Student: The target is bL21, a protein of the bacterial large ribosomal subunit. The binding site is mostly strands and loops.

Target sequence: MYAVVASGGKQHRVAVGDVVDVELLSGEPGAAVNLPALLLVDGESVTHDADALASVAVTAEVVGVVKGPKIRIHKFKNKTGYHKRQGHRQKLTRLKVTGIETGKA

Starting minibinder: SFHMSLAMRIRAIENIFANAMRADDLDGKPIFDRKERRLNRVIERYRDDIERASSAEELMDLIVEIVNEVMQ

Predicted structure:
């Protein structure tokens, strides 16, 4: 069973036990987070209707903050040995998906 | 074995796009009108892949790729 979830303006495919890195969220390690489901896939069944998805709950636990890929700006000033190291990495929240629950009984 | 018509697959993509736009709106993110036209162009570019997806999982991965491209 898989879900597609929205977080921080991006769409992520998840299954229970997956680790995903999303745009930075507020929350301490161990905090529970709910992610809005955009799609549910269960075997060959594809659920995409918003009313049906309203009963789907995707839960995750915050693992921590990680740094994403480096965006390197490499520039040296050409006078008197001036040197400035530039490294920029976007902060991301690492989540562990703990459950995908269908609310229908 | 997987039986969704091309029309049903495109409807799913459009619904997931609408769901993603709604999620961004509730999160206070800007909504840009031109993403709908971009969606149509991206769907057309992926049309053969959409039709040929042989499983719900393959279709799901393709949908994620399409919608992420549109929502950038």
């Amino acid at each position: 069973m898989y879900a597609v979830v929205a977080s921080g303006g991006k769409q992520h495919r998840v299954a229970v036990g997956d680790v995903v890195d999303v745009e930075l969220l507020s929350g301490e390690p161990g905090a529970a987070v709910n992610l809005p489901a955009l799609l549910l896939v269960d075997g060959e069944s594809v659920t995409h209707d918003a009313d049906a998805l309203a009963s789907v709950a995707v839960t995750a636990e915050v693992v921590g903050v990680v740094k994403g890929p480096k965006i390197r700006i490499h520039k040296f000033k050409n006078k008197t040995g001036y040197h400035k190291r530039q490294g920029h990495r976007q902060k991301l929240t690492r989540l562990k998906v703990t459950g995908i629950e269908t609310g229908k009984a | 074995s997987f039986h969704m018509s091309l029309a049903m697959r495109i409807r799913a993509i459009e619904n997931i796009f609408a769901n993603a736009m709604r999620a961004d709106d509730l999160d206070g993110k800007p909504i840009f009108d031109r993403k709908e036209r971009r969606l149509n162009r991206v769907i057309e570019r992926y049309r053969d892949d959409i039709e040929r997806a042989s499983s719900a999982e393959e279709l799901m991965d393709l949908i994620v790729e399409i919608v992420n491209e549109v929502m950038q």

How should I read each mutant?

Tutor: As a swap in the binder, compared with the current lead, the best design so far. Structures and binding changes alike are predicted, not measured.

Student: I'm tempted to drop V64L. Would that mean missing a better binder?

Tutor: No, drop it; predicted binding declines sharply. In helix 3, the binder's V64 rests against target V4. Leucine also reaches target Q11, but contacts elsewhere with target V46, L38 and G9 are lost. The extra bulk may shift the binder.

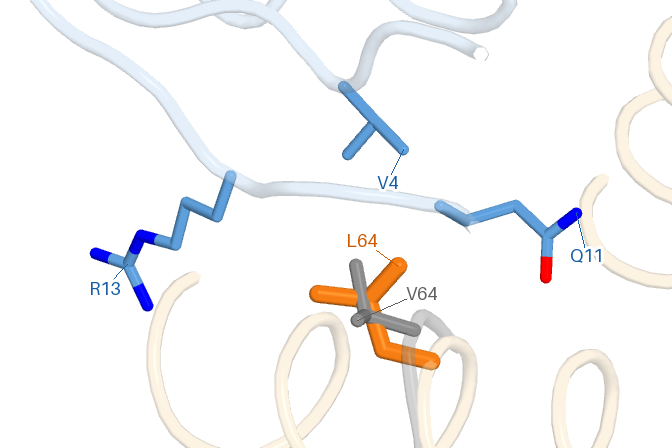
V64L beside target V4, Q11 and R13, with the old side chain gray, the new one orange and target residues blue. The close-ups each come from a single predicted structure, whose polar contacts are dashed; the text counts only contacts that most of the models share.

Student: If M71E were made, would it lose grip on the target?

Tutor: Yes, its modelled grip loosens greatly. The binder's M71, in helix 3, only grazes target G9 and Q11, yet with glutamate the binder cannot be placed reliably. Such faint contacts don't explain the loss.

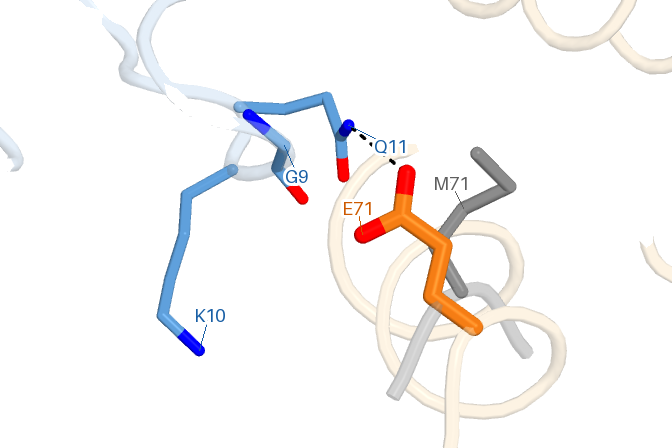
M71E with target G9, K10 and Q11.

Student: Would M60R be a step backward?

Tutor: Yes, predicted binding worsens severely. From helix 3, the binder's M60 nestles among target Y2, V4, R13, L39 and V41. With arginine the binder sits differently, and that side chain merely brushes target E44. A positive charge probably suits neither this largely greasy patch nor target R13.

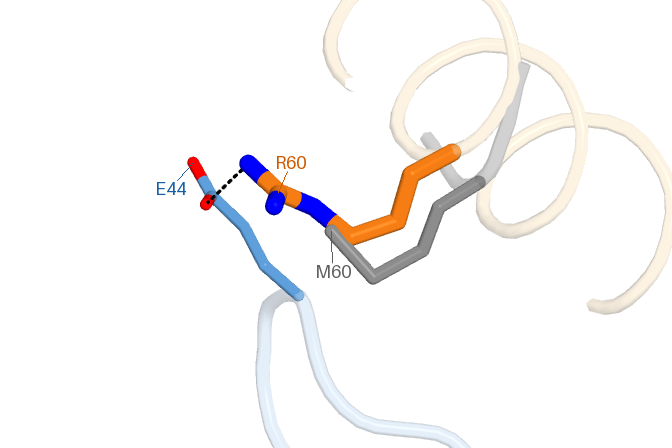
M60R near target E44, with the old binder laid onto the new pose.

Student: Would I miss a better binder by skipping V67H?

Tutor: No, computed binding falls steeply. The binder's V67, in helix 3, leans on target Q11. Histidine may be too bulky there, though the mutant has no dependable structure to show it.

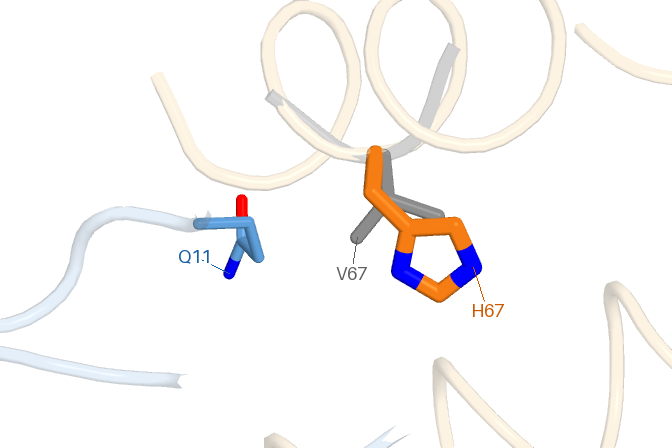
V67H with target Q11.

Student: Would N15F loosen the binder's grip?

Tutor: Yes, by a wide predicted margin. In helix 1, the binder's N15 lies against target H48 and hydrogen-bonds to it. Phenylalanine's side chain cannot make that bond, a plausible cause, but where this mutant sits is uncertain.

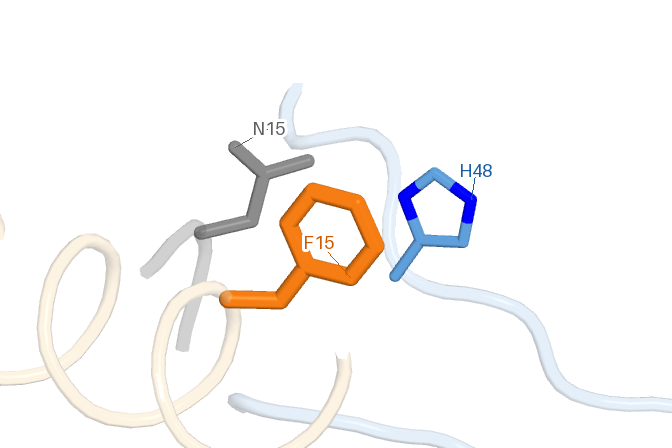
N15F with target H48.

Student: Is E57V a step backward?

Tutor: No, a large predicted step forward, and it becomes the current lead. The binder's E57, in helix 3, touches target Y2 and forms a salt bridge with target R13. Valine keeps only the Y2 contact, and binder K29 leaves target G8 and G9. A compact nonpolar group may suit the aromatic ring well enough to outweigh those losses.

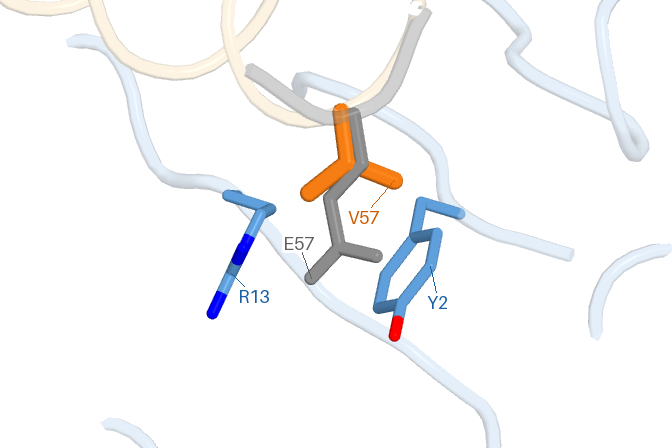
E57V with target Y2 and R13.

Student: Would dropping D24Y mean missing a better binder?

Tutor: Yes, keep it; it is predicted to bind better and joins E57V in the current lead. The binder's D24, in helix 1, hardly reaches target G9. Tyrosine settles against target A6 and G9 and hydrogen-bonds to target Q11 and the K10 backbone. Its ring and hydroxyl seem to bridge a gap that aspartate cannot.

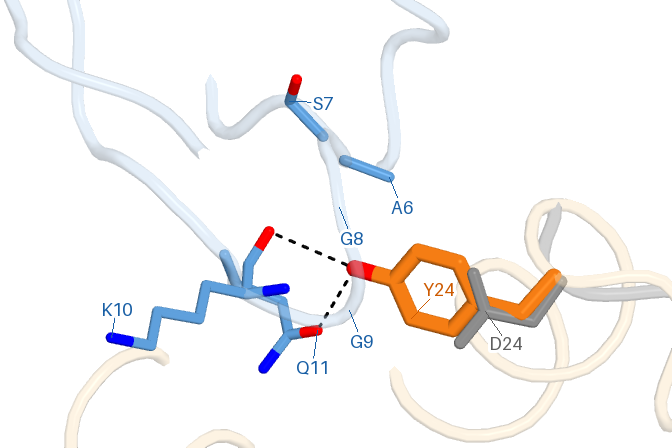
D24Y with target A6 through Q11.

Student: Would a D61E mutant lose grip?

Tutor: No, its expected grip stays about the same, so the current lead keeps D61. This helix 3 aspartate presses against target R13 and forms a salt bridge with it. Glutamate retains just the bridge, suggesting that the charge pairing is what counts.

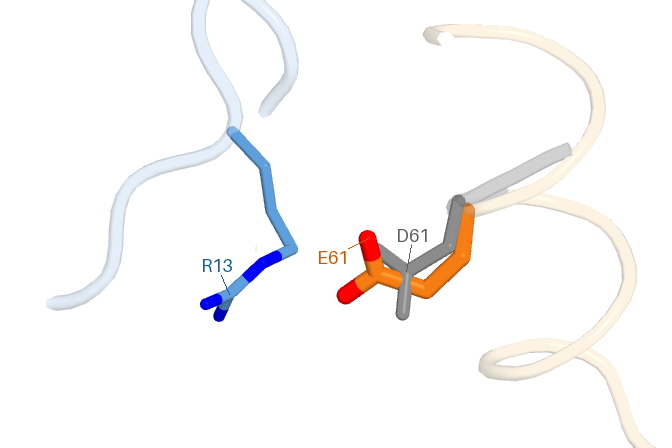
D61E with target R13.

Student: Would A20M set the binder back?

Tutor: No, the prediction is more like standing still, and the swap isn't kept. The binder's A20, in helix 1, skims target Q11 and L38. Methionine meets both fully, while binder F2 reaches target V46 and binder Y24 bonds to the target's G9 backbone. The added contacts bring no clear benefit.

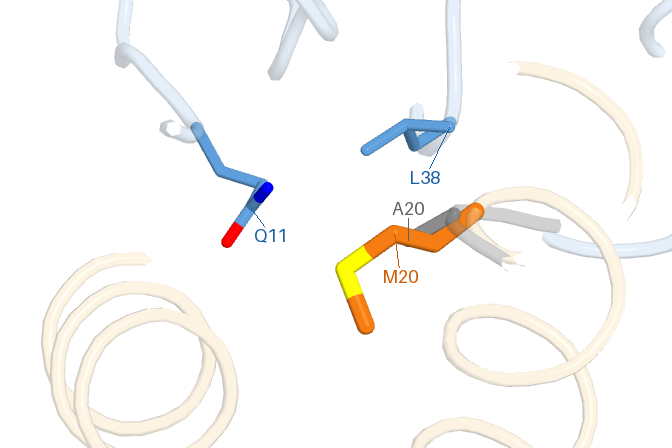
A20M with target Q11 and L38.

Student: Would I lose anything by leaving out A12I?

Tutor: No, leave it out; predicted binding declines. Either side chain at this helix 1 position touches target H48, but with isoleucine, binder M4 loses target V46 and binder N15 fits less closely against H48. The larger residue may crowd this corner.

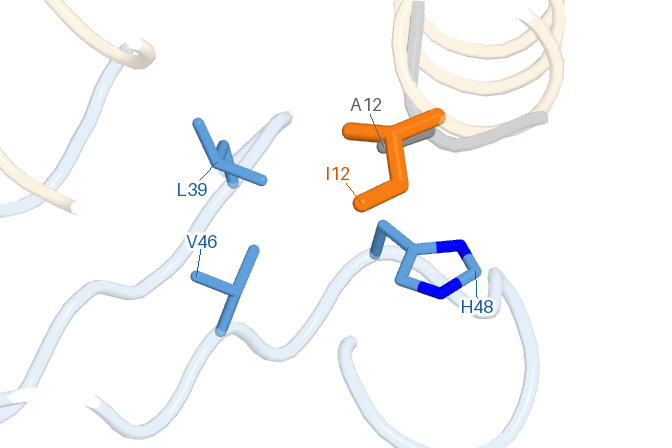
A12I with target L39, V46 and H48.

Student: Would A23Q weaken the binder's hold?

Tutor: Yes, its modelled hold loosens. The binder's A23, in helix 1, sits just within reach of target A6, P36 and L38. Glutamine presses on P36, and binder A20 closes on L38, but a polar amide may be unwelcome among these nonpolar neighbours.

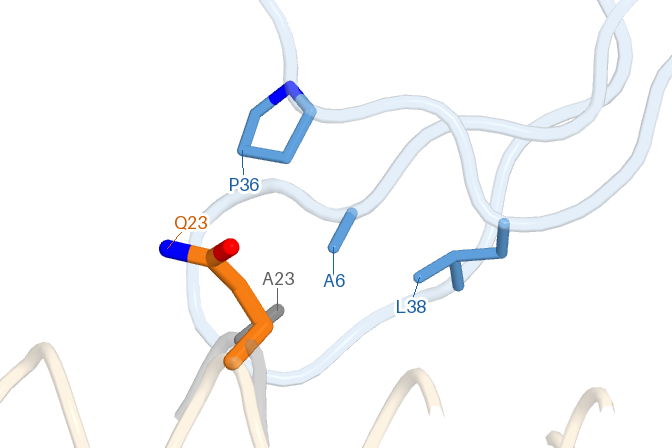
A23Q with target A6, P36 and L38.

Student: Would N15P be a move backward?

Tutor: Yes, computed binding worsens. Proline still touches target H48 but loses the hydrogen bond. Binder M4, A12 and I16 lose contacts, while others appear at target Q11 and A50. As with phenylalanine, the missing bond is a likely cause, and proline may also distort helix 1.

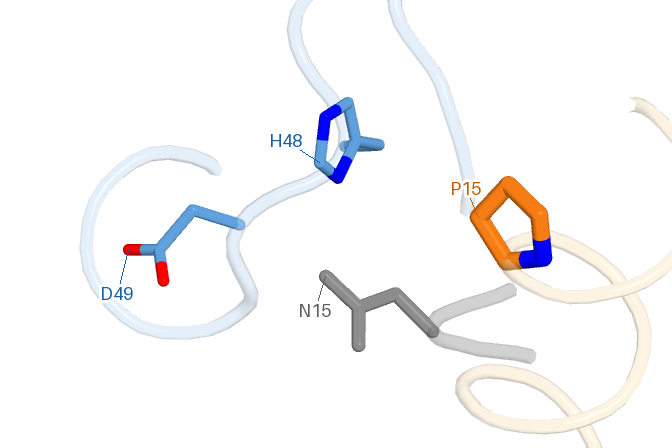
N15P with target H48 and D49.

Student: If I pass over D61P, am I missing a better binder?

Tutor: No, predicted binding drops sharply. The salt bridge to target R13 disappears, leaving only a glancing touch, and binder V57 loses target Y2. Unlike glutamate, proline removes the charge, and it probably strains helix 3 too.

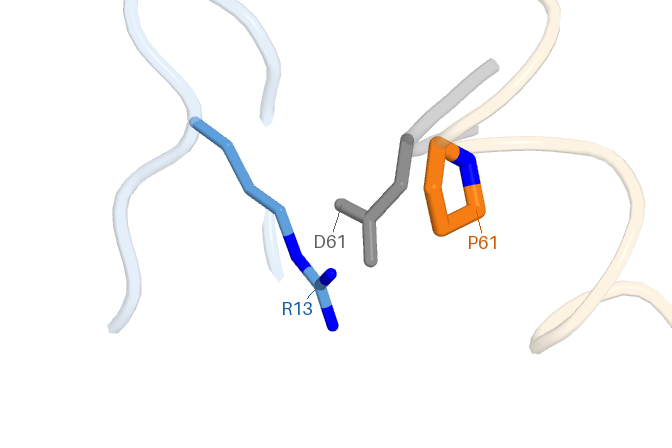
D61P with target R13.

Student: Would N19W cost the binder its grip?

Tutor: Its expected grip is far looser. In helix 1, the binder's N19 rests on target L38 and hydrogen-bonds to the target backbone at L38 and H48. Tryptophan contacts target L38 and A50 but forfeits those bonds, which its added surface apparently cannot replace.

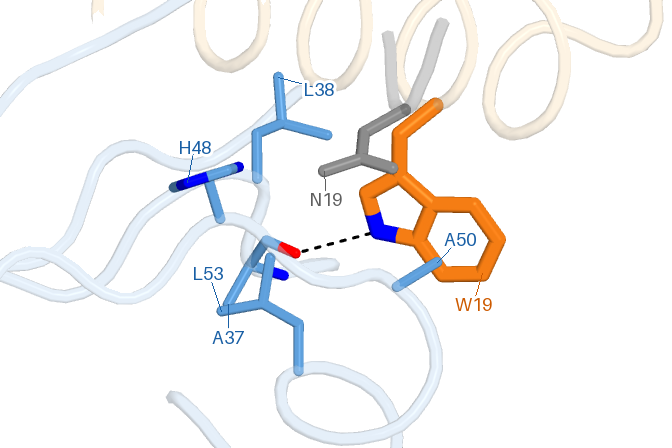
N19W with target L38, H48 and A50.

Student: Is Y24N a step backward?

Tutor: Yes, predicted binding worsens. Asparagine bonds to the target's G9 backbone but gives up tyrosine's contacts with target A6, K10 and Q11. Like aspartate, it seems too short.

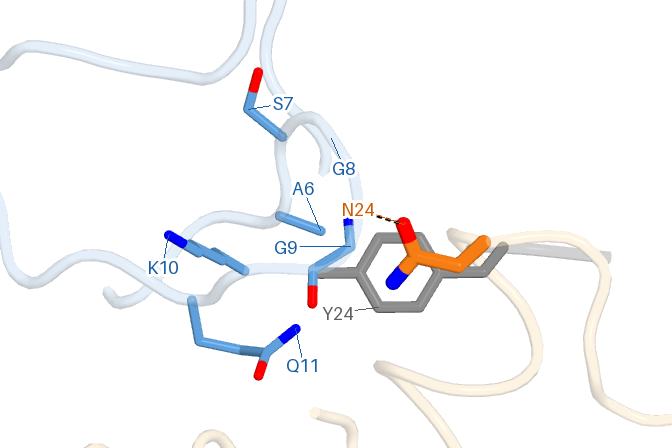
Y24N with target A6 through Q11.

Student: Suppose I drop V67F. Would I miss a better binder?

Tutor: No, computed binding declines greatly. Phenylalanine touches target Q11 as valine does, but binder N68 no longer lies snugly against that residue. Together with histidine, this suggests there is little room for a ring.

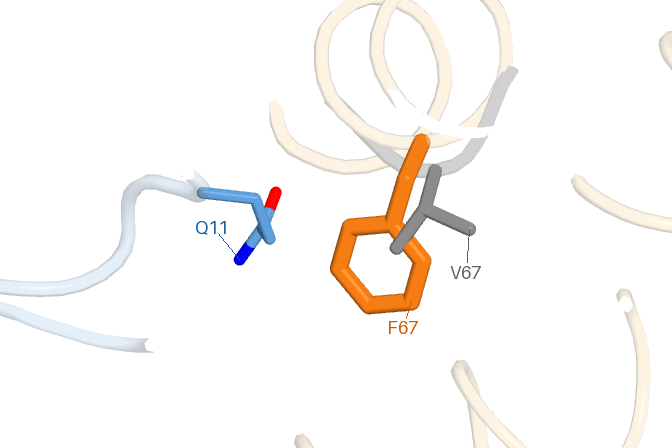
V67F with target Q11.

Student: Which design comes out best?

Tutor: E57V/D24Y, predicted to bind far better than the start, with a confidently modelled interface.

Its sequence: SFHMSLAMRIRAIENIFANAMRAYDLDGKPIFDRKERRLNRVIERYRDDIERASSAVELMDLIVEIVNEVMQ

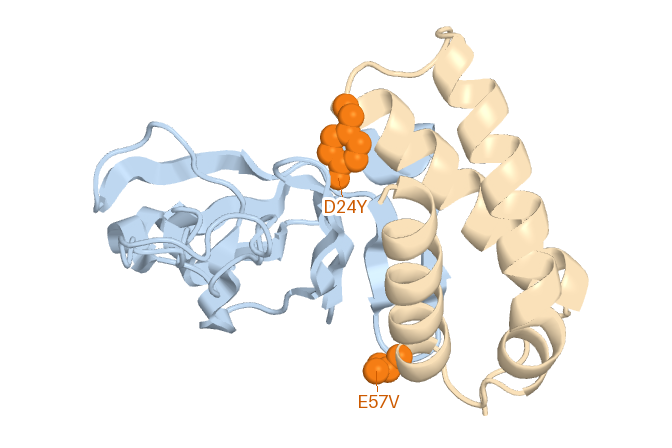
The whole final complex, with the target pale blue, the binder pale orange and the E57V/D24Y side chains as orange spheres.

Student: So what does this target want from a binder?

Tutor: On binder helix 3, the predictions favor nonpolar side chains of fitting size: M60 in the patch around target V4, L39 and V41, and valines at 57, 64 and 67 against target Y2, V4 and Q11, respectively. Either acidic residue at binder position 61 pairs with target R13.

On binder helix 1, they favor hydrogen bonds: N15 to target H48, N19 to the target backbone, and Y24 to target K10 and Q11, with the tyrosine also covering target A6 and G9.

Within the binder, they argue against extra bulk at 12, 23, 64 and 67, aromatics at 15 and 19, short polar residues at 24, arginine at 60, glutamate at 57 or 71, and proline at 15 or 61.